Mutating a nanobody against a ClpS core domain protein

The starting design was a 112-residue nanobody set against a helical surface of an adaptor protein from an unclassified Lentisphaerota bacterium. That target contains a ClpS core domain, and the sequence used may be just one domain of it. All structures and binding effects described here were computed, not observed.

Target: MAMPQPDSTHKTDTVTRKELNPICQVVLFNDEANSMEYVVLCLMQVFGHNLSIAAKIMYEAHHRGRAIAEVEDESPANHHLNQLHTHGLNACVERI

Starting nanobody: EVQLVESGGGLVQAGGSLRLSCVASGITFRSALLAWYRQPPGNERDWVATILLDMTSYADSVKGRFTVSRDNAKNTLYLQMNSLEPEDTATYYCWDFSSKIWGQGTLVTVSS

Backbone model:
């Protein structure tokens, strides 16, 4: 789950965090207002996750308070965050 | 009150088949997020399969051999297990994510 560490001393590929489109986590928080089934369907629709992955993300958020829904560039992460918010889910984007 | 009752476990020879049932009450069965788990002797509980509406997902170790299904008229979740292997020996549980209720479990023993 964790991103590779930033590499300020590495020459072969420096595009991730230095190109103004950093790698981010879309984080889903526990939800007491929406059903678990609804959350799973939202995750499948927003991210294209299969049922097993969506259910695991939902359950981890429920059990631990938060779960990583996806790791992706900042631009798509913000787009997906907006979709989650439109569905009424609590979420945020965090830079890695 | 939510209750889940598994049945259909038993002793079966390797290569054989067995169908497990889980009768549910107290939930909105048609739309419930349900799963099968199993606990091999001396091990932690492992995910087997999940169903929501008409969508299903399976653990890699059972893909192609096990099929989860449900009969909404009977409020019953099924697990059809084919090509059973000794490694499938476990107590099998059904699980309802929303109510956090497990069934009592049904033991499957696969002999060589």
């Amino acid at each position: 789950m964790a991103m590779p560490q930033p590499d300020s001393t590495h020459k072969t590929d420096t595009v991730t965090r230095k190109e103004l489109n950093p790698i981010c986590q879309v984080v889903l928080f526990n939800d007491e207002a929406n059903s678990m089934e609804y959350v799973v369907l939202c995750l499948m629709q927003v991210f294209g996750h299969n049922l097993s992955i969506a259910a695991k993300i939902m359950y981890e958020a429920h059990h631990r308070g938060r779960a990583i829904a996806e790791v992706e560039d900042e631009s798509p992460a913000n787009h997906h965050l907006n979709q989650l918010h439109t569905h009424g889910l609590n979420a945020c984007v965090e830079r890695i | 009150e939510v209750q889940l009752v598994e049945s259909g476990g038993g002793l079966v020879q390797a290569g054989g088949s067995l169908r497990l049932s889980c009768v549910a009450s107290g939930i909105t069965f048609r739309s419930a997020l349900l799963a099968w788990y199993r606990q091999p002797p001396g091990n932690e509980r492992d995910w087997v399969a999940t169903i929501l509406l008409d969508m299903t997902s399976y653990a890699d170790s059972v893909k192609g051999r096990f099929t989860v299904s449900r009969d909404n008229a009977k409020n019953t979740l099924y697990l059809q297990m084919n090509s059973l292997e000794p490694e499938d020996t476990a107590t099998y549980y059904c699980w309802d994510f929303s109510s956090k209720i497990w069934g009592q479990g049904t033991l499957v023993t696969v002999s060589s």

Residues are numbered sequentially along each chain, not by an antibody scheme. The nanobody's CDR2 lay over a hydrophobic patch formed by the target's Val40, Leu41, Met44 and Leu51, with framework Trp47 against target Ser52. CDR1 met target Glu37, while CDR3 reached Glu37, Tyr59 and His62. Each variant carried one mutation and was compared with the parent sequence, meaning the best design up to that point.

The first variant changed Leu33 to Ile in CDR1. The leucine rested against target Glu37 and hydrogen-bonded to it through the backbone. Once this mutation was made, the predicted interaction was undermined, and the parent was kept. No reliable binding arrangement emerged. Isoleucine branches closer to the backbone than leucine, so shape may matter here as much as hydrophobicity.

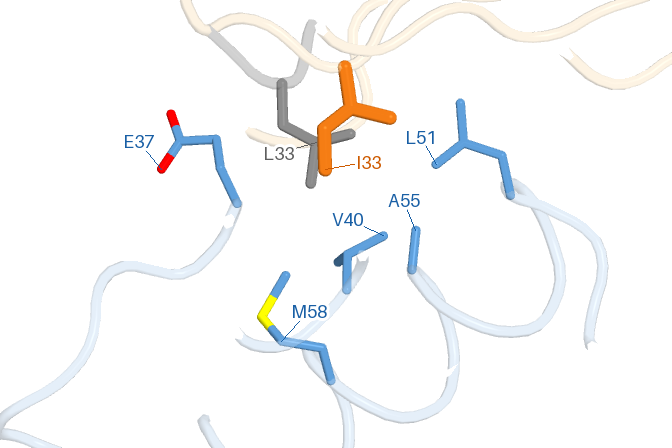
Leu33 to Ile near target Glu37, Val40 and Met58, with the old side chain gray, the new one orange and target residues blue. Only one of the repeated predictions is pictured each time, with dashes for its possible hydrogen bonds; the description keeps to bonds found in a majority of the models.

Next came Leu52 to Lys in CDR2, where the leucine nestled among target Glu37, Val40, Leu41 and Leu51. In a word, the prediction was worse. The variant could not be placed with confidence. Although Glu37 offered an opposite charge, burying lysine among otherwise hydrophobic neighbors was probably costly.

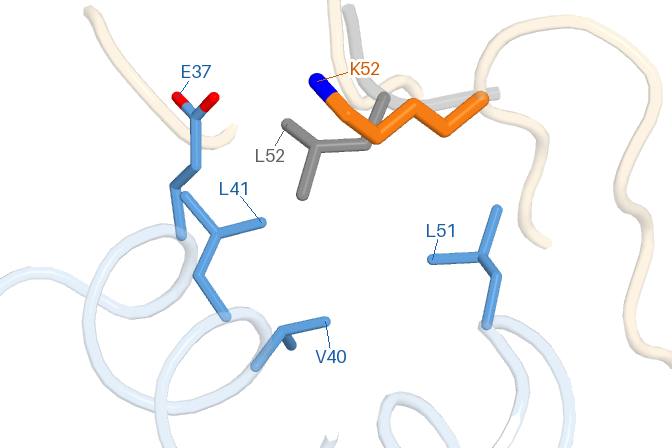
Leu52 to Lys among target Glu37, Val40, Leu41 and Leu51.

Ala32 to Ser altered a CDR1 residue that only grazed target Glu37. Following this mutation, the nanobody was predicted to bind more weakly. Its position on the target became uncertain, which the alanine's marginal contact does not explain.

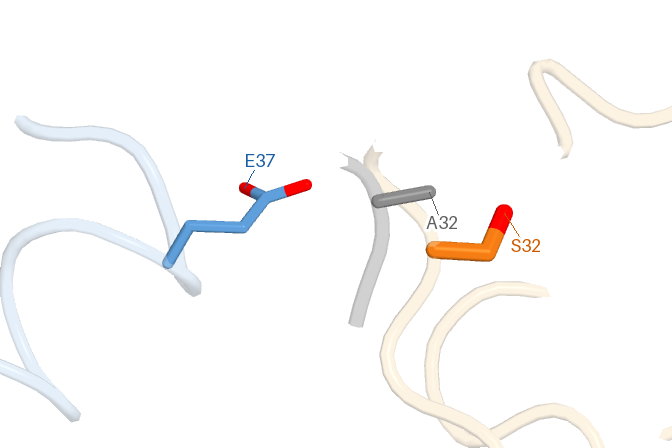
Ala32 to Ser beside target Glu37.

Ser57 to Tyr replaced a small CDR2 residue lying against target Leu51 and Ser52. When tyrosine was introduced, the modelled complex was weaker, and the parent again stood. No dependable arrangement was found, perhaps because the ring needed more room than the site offered.

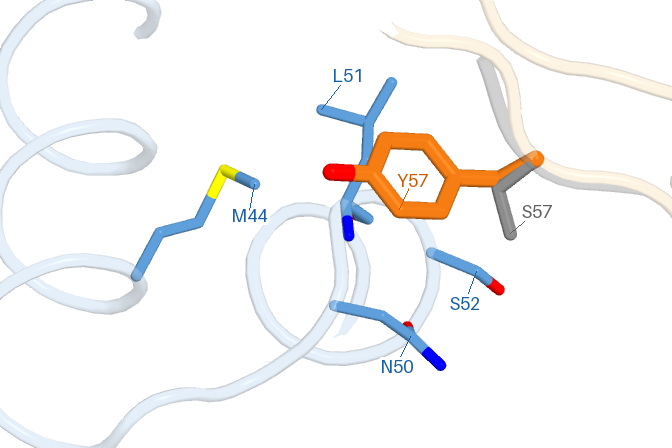
Ser57 to Tyr, overlaid on the parent's pose, near target Asn50, Leu51 and Ser52.

Lys100 to Glu reversed a charge in CDR3, where the lysine touched and hydrogen-bonded to target His62. Once the change was made, the predicted interaction was greatly strengthened, and this variant became the parent. Glu100 hydrogen-bonded to target Tyr59, His62 and His63 and also leaned on Tyr59, while the nanobody's Ser57 slipped off target Leu51. A carboxylate can accept hydrogen bonds from tyrosine and histidine, which likely made it a good match for this cluster.

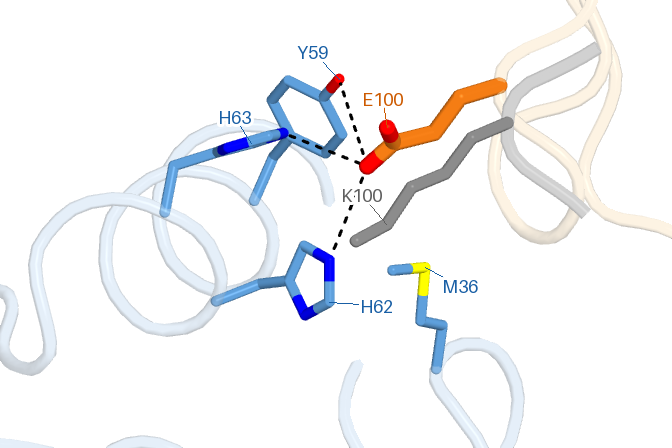
Lys100 to Glu with target Tyr59, His62 and His63.

Glu100 to Arg then put a positive charge in place of that newly bonded glutamate. The predicted result was far worse, so Glu100 stayed. Arginine kept only the bond to target His63, though the nanobody's Ser57 regained target Leu51. With lysine and arginine both trailing glutamate, the site appeared to prefer an acidic acceptor to a basic donor.

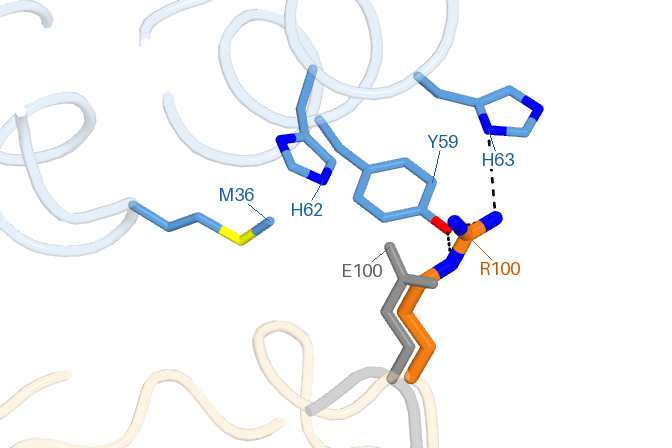
Glu100 to Arg with target Tyr59, His62 and His63.

Ser98 to Asp changed a CDR3 residue that hydrogen-bonded to target Glu37. Following the mutation, binding was predicted to be much weaker, and the serine was retained. Aspartate lost the bond and merely brushed target Met36 and Glu37. Repulsion between neighboring carboxylates is a plausible cause.

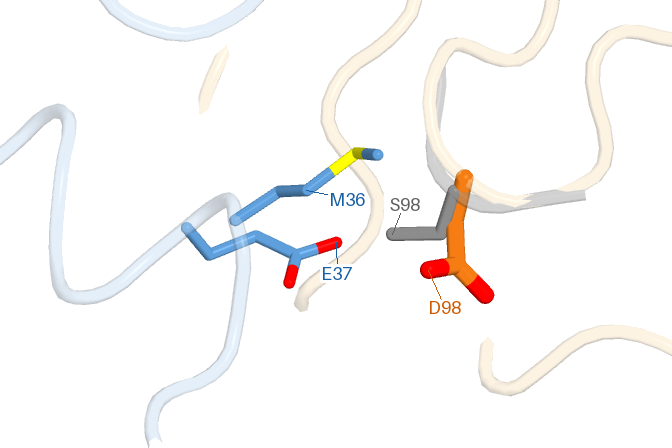
Ser98 to Asp near target Met36 and Glu37.

Met55 to Tyr was made in CDR2, where the methionine by now lay against target Leu41 and Met44. With tyrosine introduced, the modelled complex was tighter, and the variant became the parent. The ring kept those contacts and reached target Leu51, while the nanobody's Leu53 settled onto target Leu41. Broader coverage of the hydrophobic patch apparently outweighed two drawbacks: Glu100 lost its bond to target His62, and the nanobody's Asp96 came close to the like-charged target Glu37.

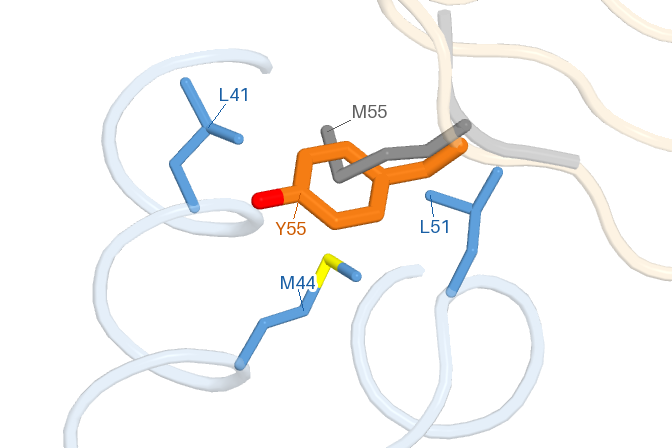
Met55 to Tyr with target Leu41, Met44 and Leu51.

Thr56 to Glu changed the next CDR2 residue, which only skimmed target Leu51. Once it was made, the predicted interaction was about the same, so the parent was not replaced. Glutamate had equally little contact with Leu51, suggesting that this side chain contributes little to the interface.

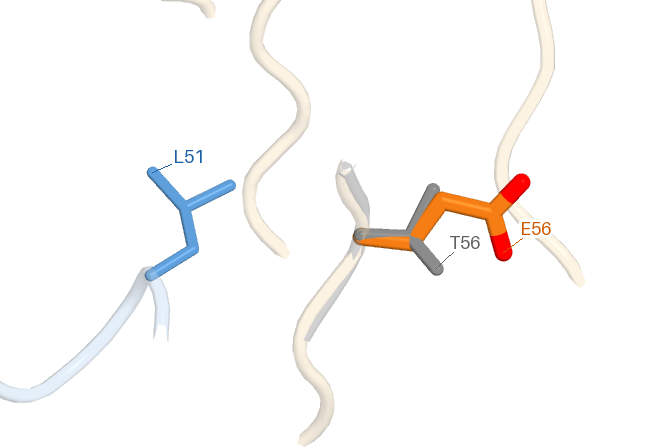
Thr56 to Glu near target Leu51.

Phe97 to Ile removed a CDR3 ring that rested on target Tyr59. The computed verdict was worse, and phenylalanine stayed. Isoleucine touched both target Met58 and Tyr59, but the nanobody's Glu100 lost its hydrogen bond to Tyr59. The ring may have helped hold that tyrosine in position, a reminder that an added contact need not be a gain.

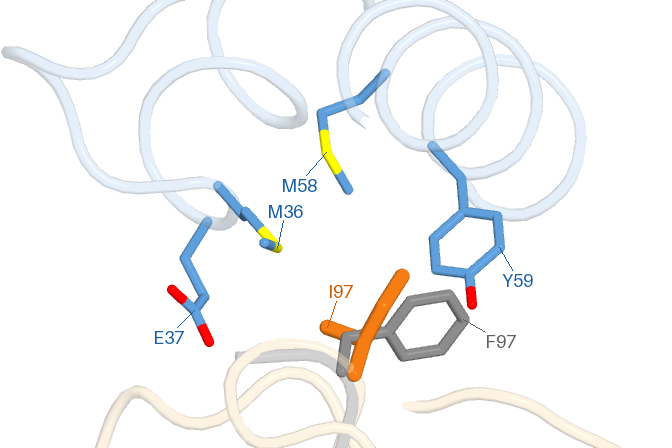
Phe97 to Ile with target Met58 and Tyr59.

Thr50 to Arg placed a long, charged side chain in CDR2, where threonine had pressed against target Leu51. Following this mutation, the nanobody was predicted to bind far more weakly, and the change was dropped. The modelling found no trustworthy placement. Arginine's charge and reach probably suited this hydrophobic neighbor poorly.

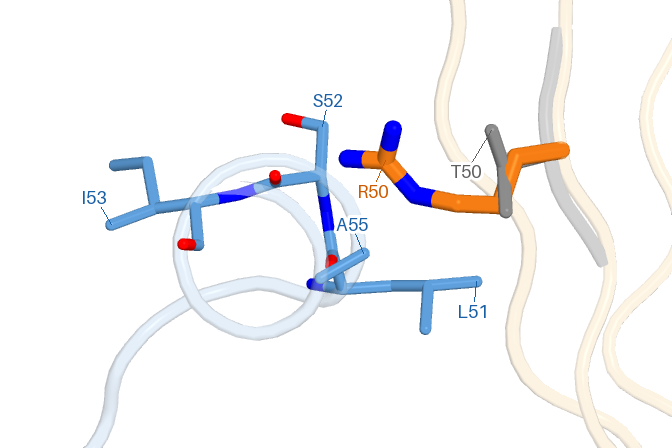
Thr50 to Arg, overlaid on the parent's pose, near target Leu51, Ser52 and Ala55.

Leu52 to Phe enlarged the nanobody residue seated among target Glu37, Val40, Leu41 and Leu51. With the ring introduced, the modelled complex was weaker, so leucine remained. Phenylalanine touched the same residues, but the nanobody's Leu53 and Tyr55 both lost contact with target Leu41. The extra bulk seems to have propped its neighbors away from the surface.

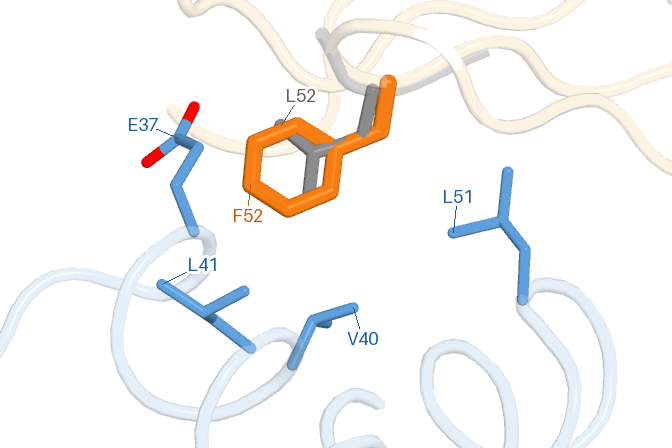
Leu52 to Phe among target Glu37, Val40, Leu41 and Leu51.

Phe97 to Ala cut the CDR3 ring lying on target Tyr59 back to a methyl group. Once this was done, the predicted interaction was severely undermined, and the parent was kept. Alanine left Tyr59 and scarcely reached target Met36. The nanobody's Glu100 again lost its bond to Tyr59, and neither its restored bond to target His62 nor a new contact between Leu33 and target Val40 compensated. The order of phenylalanine, isoleucine and alanine suggests that this position needs a broad hydrophobic face.

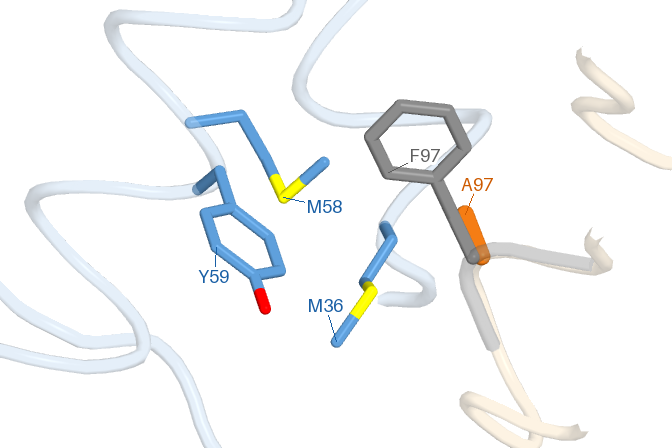
Phe97 to Ala with target Met36, Met58 and Tyr59.

Leu52 to Thr put a smaller, polar side chain into the nanobody's contact with target Glu37, Val40, Leu41 and Leu51. The prediction was far worse, with no convincing bound arrangement, and the leucine stayed. Threonine probably left the space underfilled. Together with lysine and phenylalanine, it pointed to a site selective for both size and hydrophobicity.

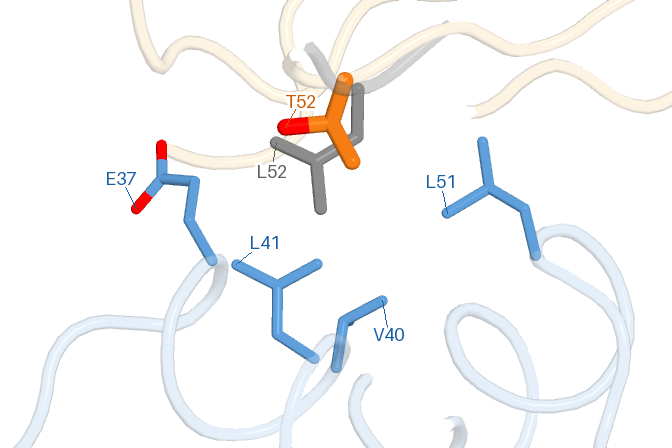
Leu52 to Thr among target Glu37, Val40, Leu41 and Leu51.

Ser98 to Lys replaced the CDR3 serine bonded to target Glu37 with a positive residue. Following the mutation, the nanobody was predicted to bind about as strongly as before, and the parent was retained. Lysine only brushed target Met36 and Glu37, forming no salt bridge. The nanobody's Leu33 lost its backbone bond and contact with Glu37, but Asp96 was no longer close to that acid, so losses and relief may have balanced. Since lysine and aspartate both gave up the serine's bond, the aspartate's penalty more likely came from its charge.

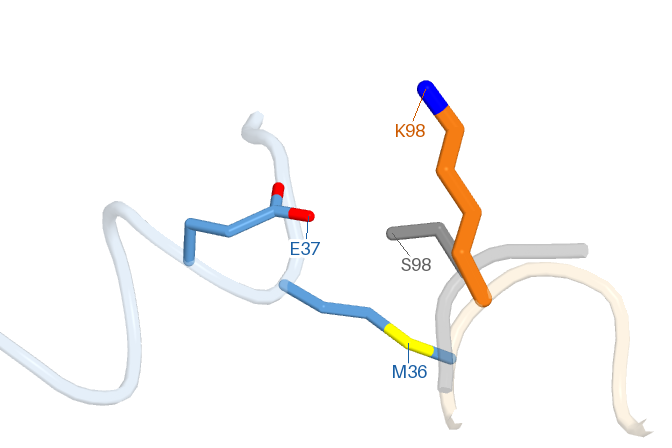
Ser98 to Lys near target Met36 and Glu37.

Leu33 to Phe enlarged the CDR1 residue that held target Glu37 by side-chain contact and a backbone hydrogen bond. When it was introduced, the modelled complex was much weaker, and the parent stood. As with isoleucine, the nanobody's placement was unreliable. Both substitutes can make the same backbone bond in principle, so the preference probably reflects leucine's fit.

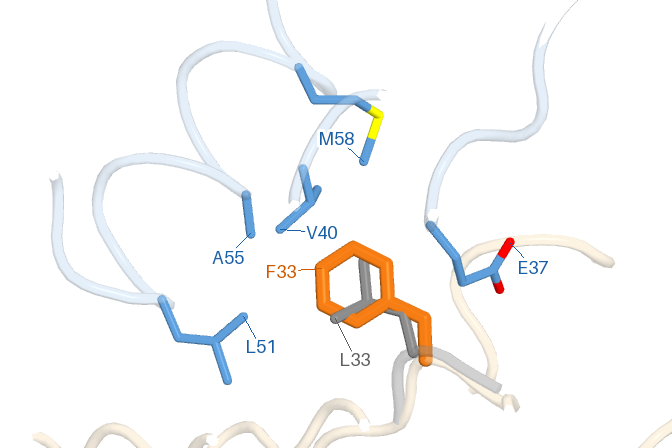
Leu33 to Phe, overlaid on the parent's pose, near target Glu37, Val40 and Met58.

Ser57 to His changed a CDR2 serine that, in this parent, touched and hydrogen-bonded to target Ser52. Once the mutation was made, the predicted interaction was badly undermined, so serine stayed. Histidine touched and bonded to both target Asn50 and Ser52, and the nanobody's Asp96 was no longer near target Glu37. These contacts look favorable and do not explain the outcome, though the earlier tyrosine result also suggests that a ring fits poorly here.

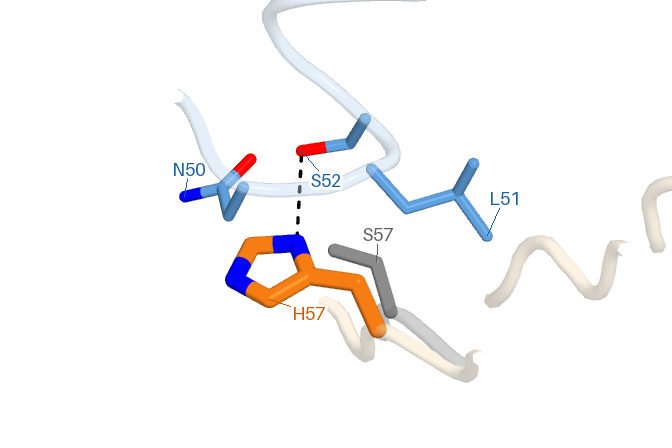
Ser57 to His with target Asn50, Leu51 and Ser52.

Thr50 to Leu exchanged the CDR2 threonine against target Leu51 for a purely hydrophobic residue. Summed up in a word, the prediction was better, and the mutation was carried forward. Leucine kept the contact with Leu51 and extended to target Ser52. Unlike arginine, it added moderate bulk without charge, which likely filled the space more snugly.

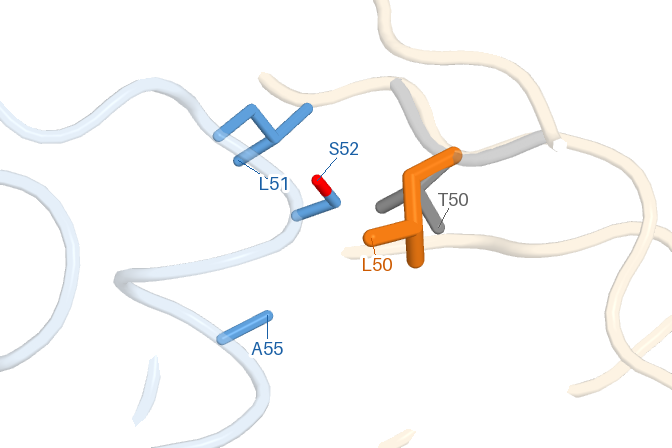
Thr50 to Leu with target Leu51, Ser52 and Ala55.

The best design overall combined Lys100 to Glu, Met55 to Tyr and Thr50 to Leu. It was predicted to bind far better than the starting nanobody, with a confidently modelled interface.

Final nanobody: EVQLVESGGGLVQAGGSLRLSCVASGITFRSALLAWYRQPPGNERDWVALILLDYTSYADSVKGRFTVSRDNAKNTLYLQMNSLEPEDTATYYCWDFSSEIWGQGTLVTVSS

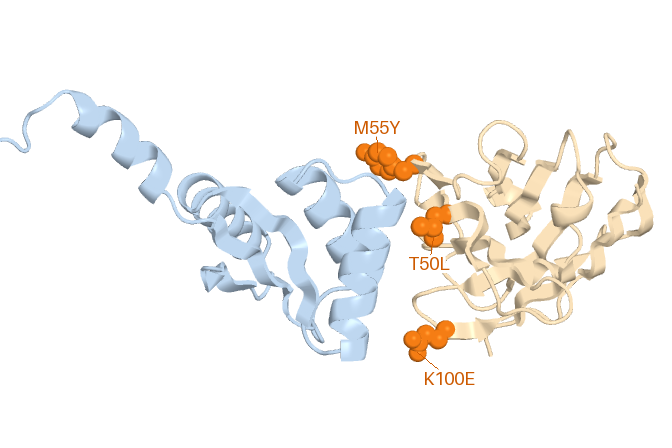
The whole final complex, with the target pale blue, the nanobody pale orange and the mutated side chains as orange spheres.

For this target, the predictions favor well-fitted hydrophobic coverage of its Val40, Leu41, Met44 and Leu51, supplied by the nanobody's Leu50, Leu52 and Tyr55, with Leu53 alongside. At the target's Tyr59 and neighboring histidines, they favor an aromatic ring at nanobody position 97 and a glutamate at 100, the source of the largest predicted gain. Around target Glu37, they favor leucine at nanobody position 33 and alanine at 32, with serine or lysine at 98. Facing target Ser52, they favor a small serine at nanobody position 57, while 56 tolerated either threonine or glutamate.

The same predictions argue against positive charges at nanobody positions 50, 52 and 100, an acid at 98, rings at 33, 52 and 57, and smaller side chains at 52 and 97.